User: What is the target?

Advisor: It is uL23, a protein of the large ribosomal subunit, from Euryarchaeota. The site covers an acidic helix, the loop that follows it, the start of the chain and a patch near the far end of the sequence.

User: The binder is an antibody Fv, and these are the sequences.

Target: MKVKMILKRPVASEKAVLEMEKNVVYFIVDKNARKDEIKDEFEEIYGVKVEKVNTILTFKGEKKAMVRLSDKYKAEDIATKLGIV

Starting Fv: VH: DVQLQESGPSLVKPSQTLSLTCSVTGDSISNRSWSWIRKFPGNRLEYMGYVSSIGFTFYNPSLKSRISITRDTSKNQYYLDLNSVTTEDTATYYCANYLPRYWGQGTLVTVSA VL: DIVLTQSPATLSVTPGNSVSLSCRASQSVGSDLHWYQQKSHESPRLLIKYASNRLSGIPSRFRGRGRGTRFRLSINSVETEDFGMYFCQQDKSDIFTFGGGTKLEIK

Predicted structure:
């Protein structure tokens, strides 16, 4: 079975950076992706536990995911590896 | 299609290091987290640990000082090293992805003098 | 560690009858409980994710339910291909654990 990429790119806006203090990482994801699929792929790629995923459709028609990590993991560590801080 | 194949010795002596290789095809190992799982005689499964796409590792505390999981992205392989083995480490060893969903065929490793 | 206790250890059934397998967690795992099938000489096969989400290609006779500490896997009208081991697994905690399994065998 081929792996389908649900996570497209991180978001580095001012709000996204501020939300890292709440242990949240912002990603643009496939517009048809469900929250459980986003959680699975995020955990699968980064090897961390996701506590919660919220999604919103942007005005550009993209789906933005707000991925909150379990307290044992730091959103800043992910952001550093992705080069967004 | 993601496929995983374990390779390594089938017999290891006590106190030695058990070293296994997982060869992955159908995806780059840098895109996912990869795990080792073993099944003991009697059908008990144990999640041993994983290595993530960003180099984070997690090891089951029961194996803490004995286990190492590493990878070589140029060969699209990742590895299990289990130090100081005893006969209680005799098991079928599987490589798999993090969740897991994709499993190798498994390789029986016997630890015996 | 979150301990998963599966019951019964062995379940004998005549093909065509229905069965229910139990998995209990020592503490809440929410819906982060998954079901695997393993036939002799095969690798485990994921059937159900998140307690109730059947994977593509898994027959509809397999149904999962539960949340928190109590979970069940039901198999309606068991077929001969269904015999084997069934494991539950949790990934709520950092240490993923499996249940001890239920052997489904022909009566």
């Amino acid at each position: 079975m081929k792996v389908k990429m649900i996570l497209k790119r991180p978001v580095a806006s001012e709000k996204a950076v501020l939300e890292m203090e709440k242990n949240v990482v912002y990603f643009i994801v496939d517009k048809n992706a469900r929250k459980d699929e986003i959680k699975d792929e995020f955990e699968e790629i980064y090897g961390v536990k996701v506590e919660k995923v919220n999604t919103i459709l942007t005005f550009k028609g993209e789906k933005k995911a707000m991925v909150r990590l379990s307290d044992k993991y730091k959103a800043e560590d992910i952001a550093t590896k992705l080069g967004i801080v | 299609d993601v496929q995983l194949q374990e390779s390594g010795p089938s017999l290891v002596k006590p106190s030695q290091t058990l070293s296994l290789t997982c060869s992955v095809t159908g995806d780059s190992i840098s895109n996912r987290s990869w795990s080792w799982i073993r099944k003991f005689p009697g059908n008990r499964l144990e999640y041993m640990g994983y290595v993530s796409s960003i180099g984070f590792t997690f090891y089951n505390p029961s194996l803490k000082s004995r286990i190492s999981i590493t990878r070589d992205t140029s060969k699209n392989q990742y590895y299990l090293d289990l130090n100081s083995v005893t006969t209680e480490d005799t098991a079928t060893y599987y490589c798999a992805n993090y969740l897991p969903r994709y499993w190798g065929q498994g390789t029986l490793v016997t630890v015996s003098a | 560690d979150i301990v998963l206790t599966q019951s019964p250890a062995t379940l004998s059934v005549t093909p065509g009858n229905s069965v229910s397998l139990s998995c209990r967690a020592s503490q809440s795992v929410g819906s982060d409980l998954h079901w695997y099938q393993q036939k002799s000489h095969e690798s485990p096969r994921l059937l159900i994710k998140y307690a109730s989400n059947r994977l593509s290609g898994i027959p509809s006779r397999f149904r999962g339910r539960g949340r928190g500490t109590r979970f069940r896997l039901s198999i309606n009208s068991v077929e001969t291909e269904d015999f084997g081991m069934y494991f539950c697994q949790q990934d709520k905690s950092d240490i993923f654990t499996f249940g001890g399994g239920t052997k489904l065998e022909i009566k």

How should I read the comparisons?

Advisor: Every structure and outcome here is computed, and none comes from a binding measurement. Each mutant is built on and compared with the reference, the best design so far. H: and L: mark the heavy and light chains, and residues without a prefix are the target's. Numbering runs sequentially along each chain, without following an antibody scheme.

User: What does H:Arg32Asn + H:Tyr98Gln do?

Advisor: This mutant is far less likely to bind, by the model. In the starting design, H:Arg32 of CDR-H1 forms a salt bridge with Glu44, while H:Tyr98 of CDR-H3 lies against Glu43, Glu44 and Gly47. The mutant has no reliable placement on the target, so its contacts are unknown. Losing a positive charge and an aromatic ring beside the acidic helix plausibly hurts, but their shares cannot be separated.

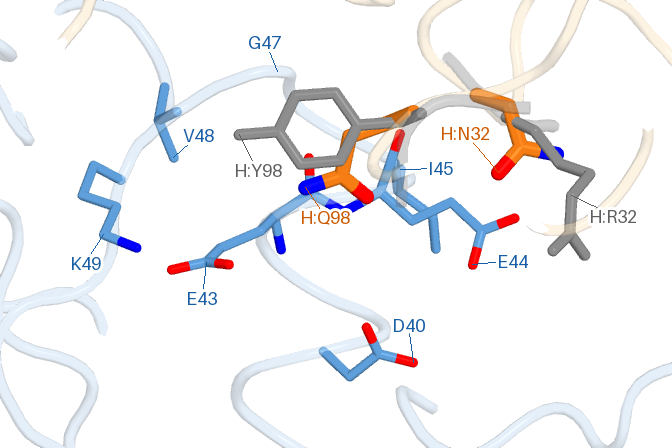
H:Arg32Asn + H:Tyr98Gln near Glu43, Glu44 and Gly47, with old side chains in gray, new ones in orange and target residues in blue. Each close-up shows one of several predicted models, with close polar atoms joined by dashes; some don't hold up in repeat predictions, and the text doesn't count them.

User: And H:Arg32Pro alone?

Advisor: The modelled interaction gets much weaker, again with no dependable binding arrangement. Proline cannot form the salt bridge to Glu44, and it also constrains the loop's backbone. Both mutants at this position remove the positive charge, which suggests that it matters, though proline may do harm of its own.

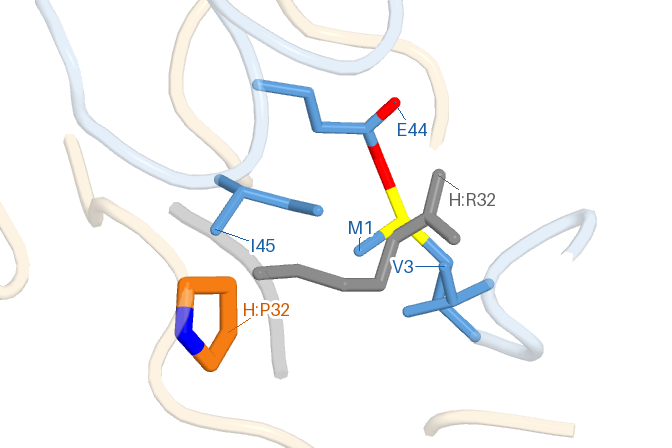
H:Arg32Pro with Met1, Val3, Glu44 and Ile45.

User: What about H:Leu99Met + H:Tyr102Pro, both in CDR-H3?

Advisor: The pair is computed to be unfavorable. H:Met99 settles against Glu44, which the leucine only grazes. However, H:Tyr102 covers Met1 and Val3, and proline keeps no lasting hold on the target. The lost hydrophobic contact may outweigh the gain, although neither mutation is tested alone.

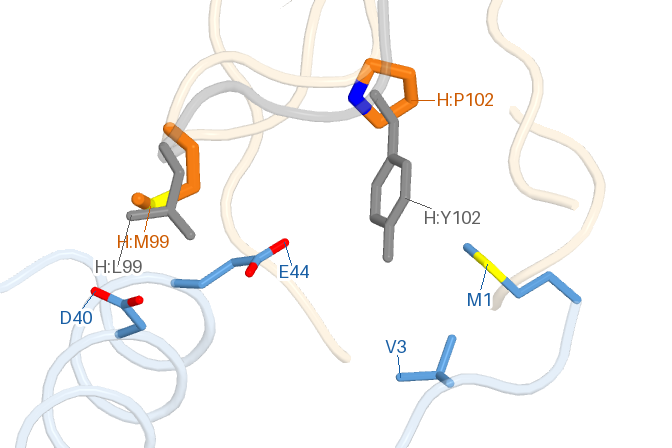
H:Leu99Met + H:Tyr102Pro with Met1, Val3, Asp40 and Glu44.

User: How does L:Asp94Asn, in CDR-L3, fare?

Advisor: It is predicted to be neutral. The aspartate makes a salt bridge with Lys72 and a hydrogen bond with Tyr73, whereas the uncharged asparagine just brushes both. Those polar contacts apparently add little, perhaps because water competes well for them. The reference stays the same.

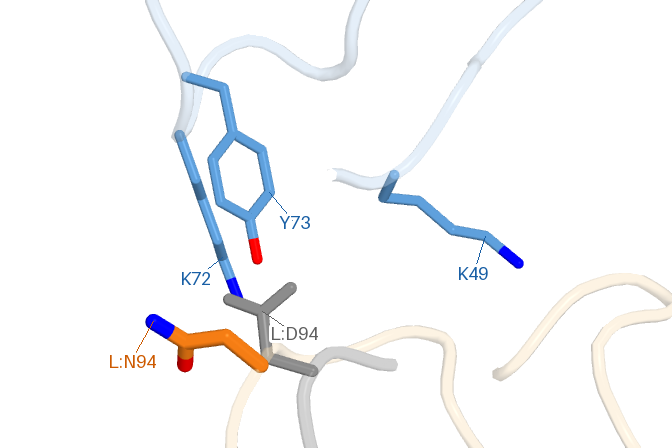
L:Asp94Asn with Lys49, Lys72 and Tyr73.

User: What happens with L:Asn53Thr in CDR-L2?

Advisor: The modelled interaction gets stronger, and this mutant becomes the reference. Both side chains only skim Asp36, so the local contacts do not explain it. Elsewhere, H:Arg101 gains a salt bridge with Asp40, H:Trp34 meets Met1, and the H:Ser53 backbone hydrogen bonds to Lys81. H:Ser53 loses its packing against Ile45, and H:Tyr98 its packing against Glu44. The benefit may come from a small shift in how the Fv sits.

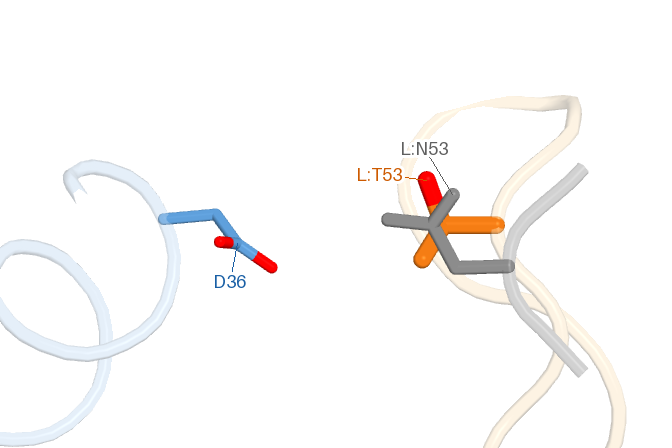
L:Asn53Thr beside Asp36.

User: And H:Ser53Asp, in CDR-H2?

Advisor: That is predicted to be deleterious. The serine hydrogen bonds to the Ile45 backbone, and its own backbone bonds to Lys81. Aspartate makes neither bond and has only glancing contact with Ile45 and Tyr46. The contacts of H:Val2 with Val3 and H:Trp34 with Met1 also go. Exposed carbonyls at a helix end suit a hydrogen bond donor, so a negatively charged acceptor is probably a poor match.

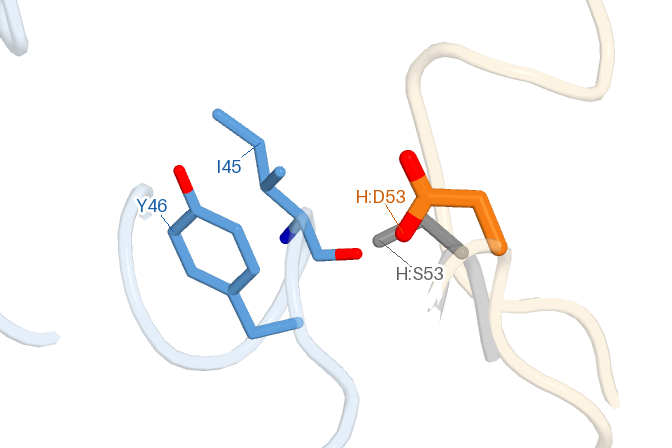
H:Ser53Asp with Ile45 and Tyr46.

User: What comes of H:Ile54Phe + L:Asp94Pro?

Advisor: By the model, this mutant is more likely to bind, and both mutations are carried forward. H:Phe54 rests against Tyr46 and Lys81 as the isoleucine does, but offers a broad, flat ring. L:Pro94 gives up the salt bridge with Lys72, bonds to that residue through its backbone instead, and leans on Lys49. H:Tyr98 regains Glu44 and reaches Val48, while a few contacts lapse, including H:Phe56 with Tyr73. This comparison alone cannot divide the credit.

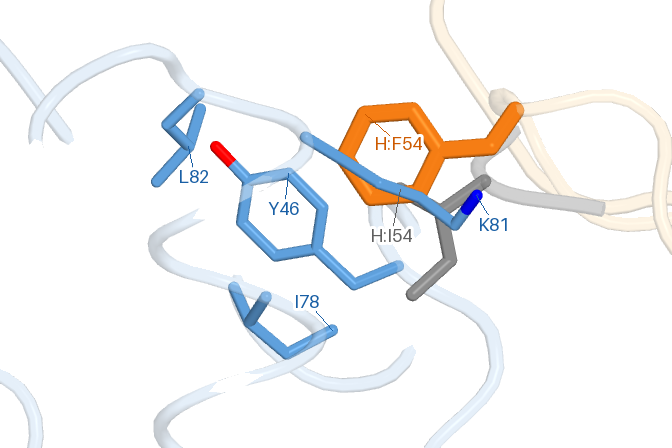
H:Ile54Phe with Tyr46, Ile78, Lys81 and Leu82.

User: What about L:Pro94Asp + L:Phe96Glu?

Advisor: These are computed to be highly unfavorable, and no trustworthy complex emerges. In the reference, both CDR-L3 residues lie against Lys49. Acids might seem natural partners for a lysine, but L:Asp91 already pairs with it, and more negative charge could crowd the loop while stripping away nonpolar cover. Earlier designs tolerate L:Asp94, so L:Phe96Glu is the likelier cause, though it is not isolated.

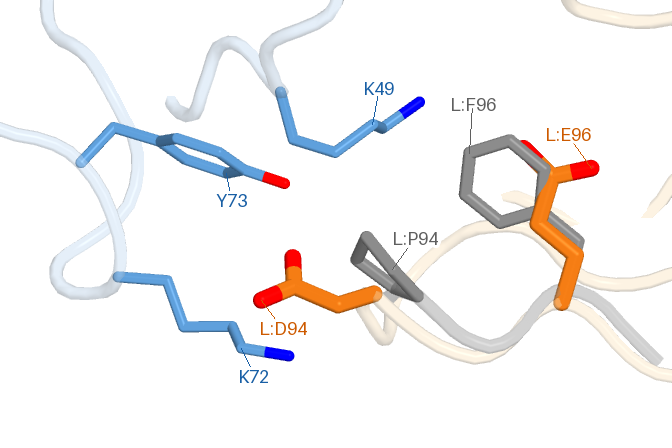
L:Pro94Asp + L:Phe96Glu, laid onto the earlier design's pose, with Lys49, Lys72 and Tyr73.

User: How does H:Phe56Ile + H:Asn97Leu + L:Leu55Met + L:Ser93Gln compare?

Advisor: The set is predicted to be beneficial and becomes the reference. H:Leu97 in CDR-H3 keeps the asparagine's contacts with Met1 and Glu44, trading a hydrogen bond to Glu44 for nonpolar surface that may suit the methionine. H:Ile56 in CDR-H2 meets Lys81 just as phenylalanine does. L:Met55 and L:Gln93 make no consistent target contact, where L:Leu55 has none either and L:Ser93 grazes Lys72.

Elsewhere, H:Tyr102 gains a hydrogen bond to the Met1 backbone, while the losses include a salt bridge between L:Lys92 and Glu51. No single mutation can be credited.

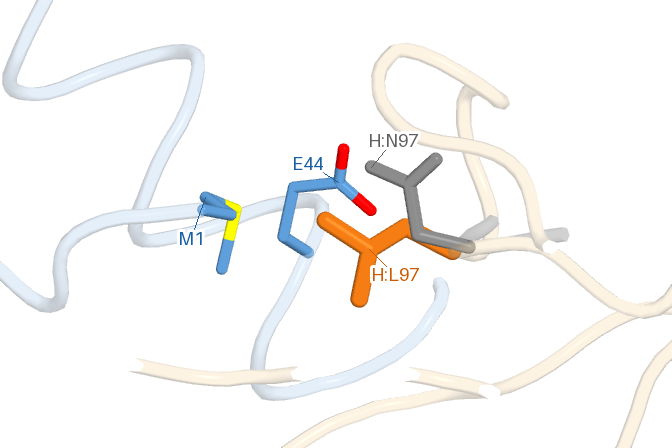
H:Asn97Leu with Met1 and Glu44.

User: What does H:Tyr50Phe do in CDR-H2?

Advisor: The modelled interaction is about unchanged, so the reference keeps its tyrosine. Phenylalanine loses the hydrogen bond to the Gly47 backbone but still lies against that glycine. The hydroxyl therefore seems dispensable when the ring remains.

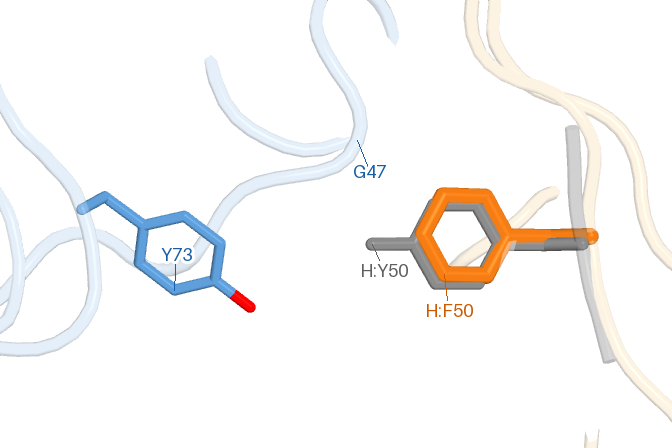
H:Tyr50Phe with Gly47 and Tyr73.

User: And H:Phe54Glu?

Advisor: The model makes this mutant less likely to bind. Glutamate stays against Lys81 but forms no salt bridge with it, and the contact with Tyr46 disappears. A nearby lysine seems insufficient reason to swap the ring for an acid.

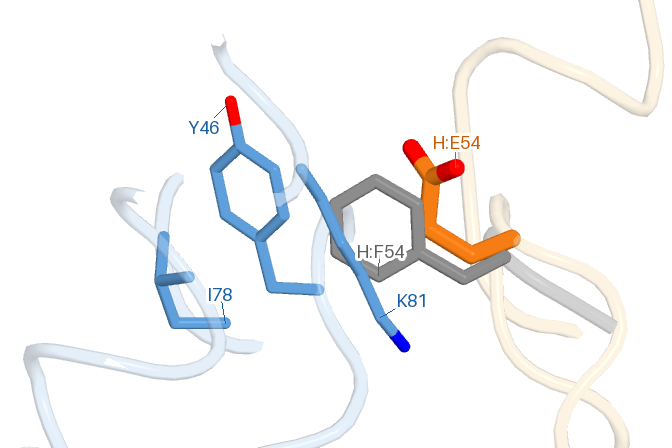
H:Phe54Glu with Tyr46, Ile78 and Lys81.

User: What about H:Tyr102Leu + L:Lys49Arg?

Advisor: The modelled interaction becomes much weaker. H:Tyr102 both lies against Met1 and hydrogen bonds to its backbone, and leucine does neither. In the light chain framework, L:Lys49 bridges Asp36 and Asp40 despite the like charge of nearby Arg34, whereas arginine keeps only the Asp40 bridge. H:Asp1 also loses Met1, and H:Arg32 loses its salt bridge, which in this reference is with Glu41. New bonds elsewhere, such as H:Arg101 to Glu44, do not make up the difference. Either mutation could be responsible.

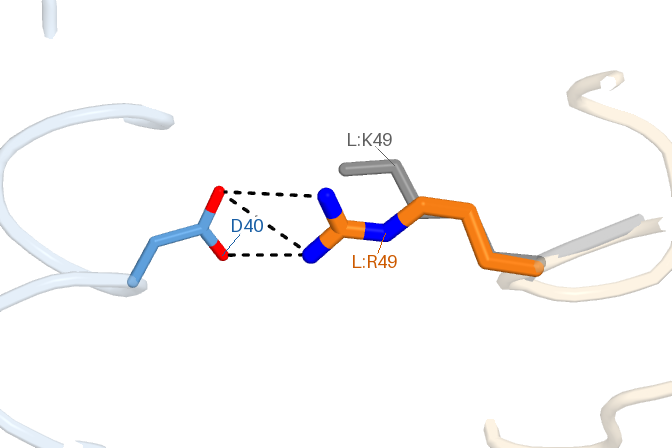
L:Lys49Arg beside Asp40, with the old binder laid onto the new pose.

User: What happens with H:Phe54Ile?

Advisor: Restoring the starting residue is predicted to be strongly deleterious. Isoleucine still meets Tyr46 and Lys81 and even adds Ile78, but farther off, H:Arg32 loses Glu41, H:Val2 loses Val3, and H:Tyr98 loses its backbone bond to Glu44, while some other contacts form. This single mutation shows that the prediction favors phenylalanine in this background, perhaps because its shape seats the whole heavy chain better. The local contacts do not explain why isoleucine fares even worse than glutamate.

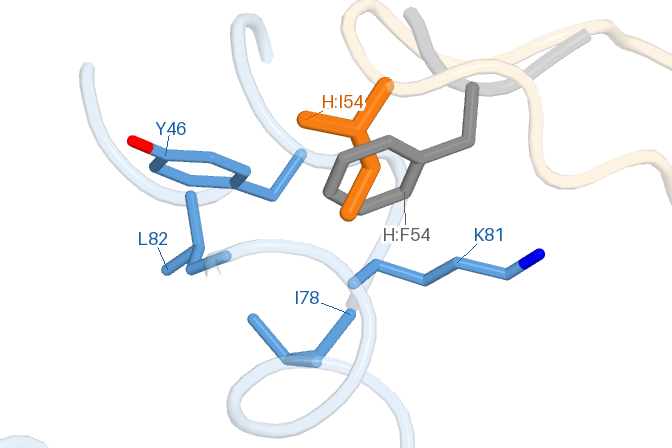
H:Phe54Ile with Tyr46, Ile78, Lys81 and Leu82.

User: And H:Ser33Asn + H:Tyr102Asp?

Advisor: Together they are computed to be very unfavorable. H:Ser33 in CDR-H1 hydrogen bonds to the backbones of Glu44, Ile45 and Gly47. The larger asparagine bonds only to Glu44 and presses against Gly47, suggesting a poorer fit at the helix end. H:Asp102 lets go of Met1, as do H:Asp1 and H:Val2, and gains such as a bond from H:Tyr50 to Tyr73 do not compensate. Every replacement of H:Tyr102 loses Met1 and accompanies a worse prediction, but always alongside another mutation.

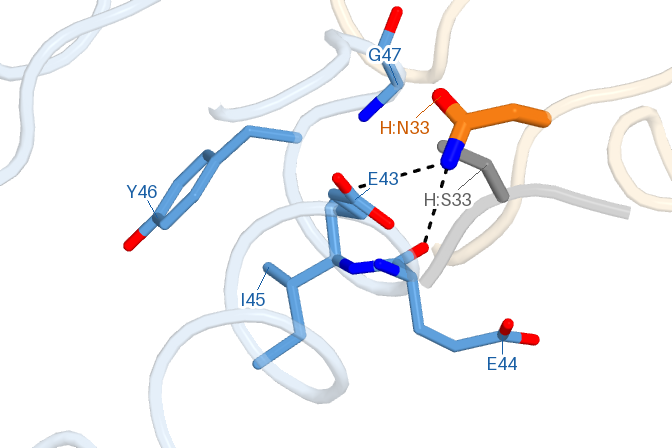
H:Ser33Asn with Glu43, Glu44, Ile45, Tyr46 and Gly47.

User: How does H:Ser52Arg, in CDR-H2, turn out?

Advisor: It is less likely to bind, by the model. The serine hardly reaches Tyr46, while arginine hydrogen bonds to its backbone and lies against Gly47. However, the salt bridge from H:Arg32 to Glu41 is lost. The added bulk may shift the neighboring loop, costing more than the new contacts return.

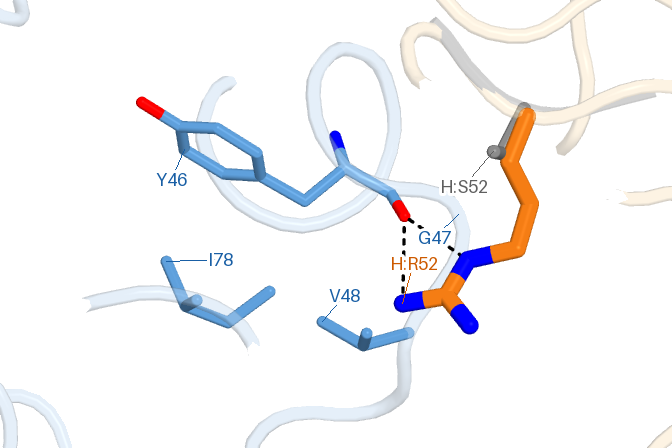
H:Ser52Arg with Tyr46, Gly47, Val48 and Ile78.

User: Which design is best overall?

Advisor: It is the one carrying H:Ile54Phe + H:Phe56Ile + H:Asn97Leu + L:Asn53Thr + L:Leu55Met + L:Ser93Gln + L:Asp94Pro. By the model, it is far more likely to bind than the starting Fv, and its interface is predicted with confidence.

Final Fv: VH: DVQLQESGPSLVKPSQTLSLTCSVTGDSISNRSWSWIRKFPGNRLEYMGYVSSFGITFYNPSLKSRISITRDTSKNQYYLDLNSVTTEDTATYYCALYLPRYWGQGTLVTVSA VL: DIVLTQSPATLSVTPGNSVSLSCRASQSVGSDLHWYQQKSHESPRLLIKYASTRMSGIPSRFRGRGRGTRFRLSINSVETEDFGMYFCQQDKQPIFTFGGGTKLEIK

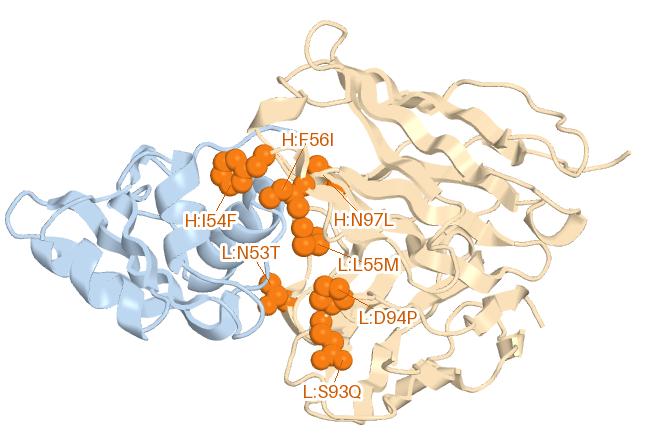
The whole final complex, with the target in pale blue, the binder in pale orange and side chains that differ from the start as orange spheres.

User: So what does this target want from a binder?

Advisor: The predictions favor positive charge along the acidic helix, with H:Arg32 at Glu41, H:Arg101 at Asp40, and L:Lys49 at Asp36 and Asp40. At the helix end, they favor small hydrogen bond donors, H:Ser33 and H:Ser53, facing the target's backbone.

Aromatic rings carry much of the rest: H:Phe54 against Tyr46 and Lys81, H:Tyr98 over Glu43, Gly47 and Val48, and either tyrosine or phenylalanine at H:50. Met1 is held by H:Tyr102, H:Leu97 and H:Val2, and Lys49 by L:Asp91 and L:Phe96. Of these rings, only H:Phe54 is shown by single mutations to matter.

The predictions argue against proline at H:32, aspartate at H:53, glutamate or isoleucine at H:54, and arginine at H:52. Less certainly, they discourage replacing H:Tyr102, enlarging H:Ser33 or adding acids around Lys49. The salt bridge to Lys72 and the hydroxyl at H:50 appear optional, and extra contacts are no gain if they unsettle those along the helix.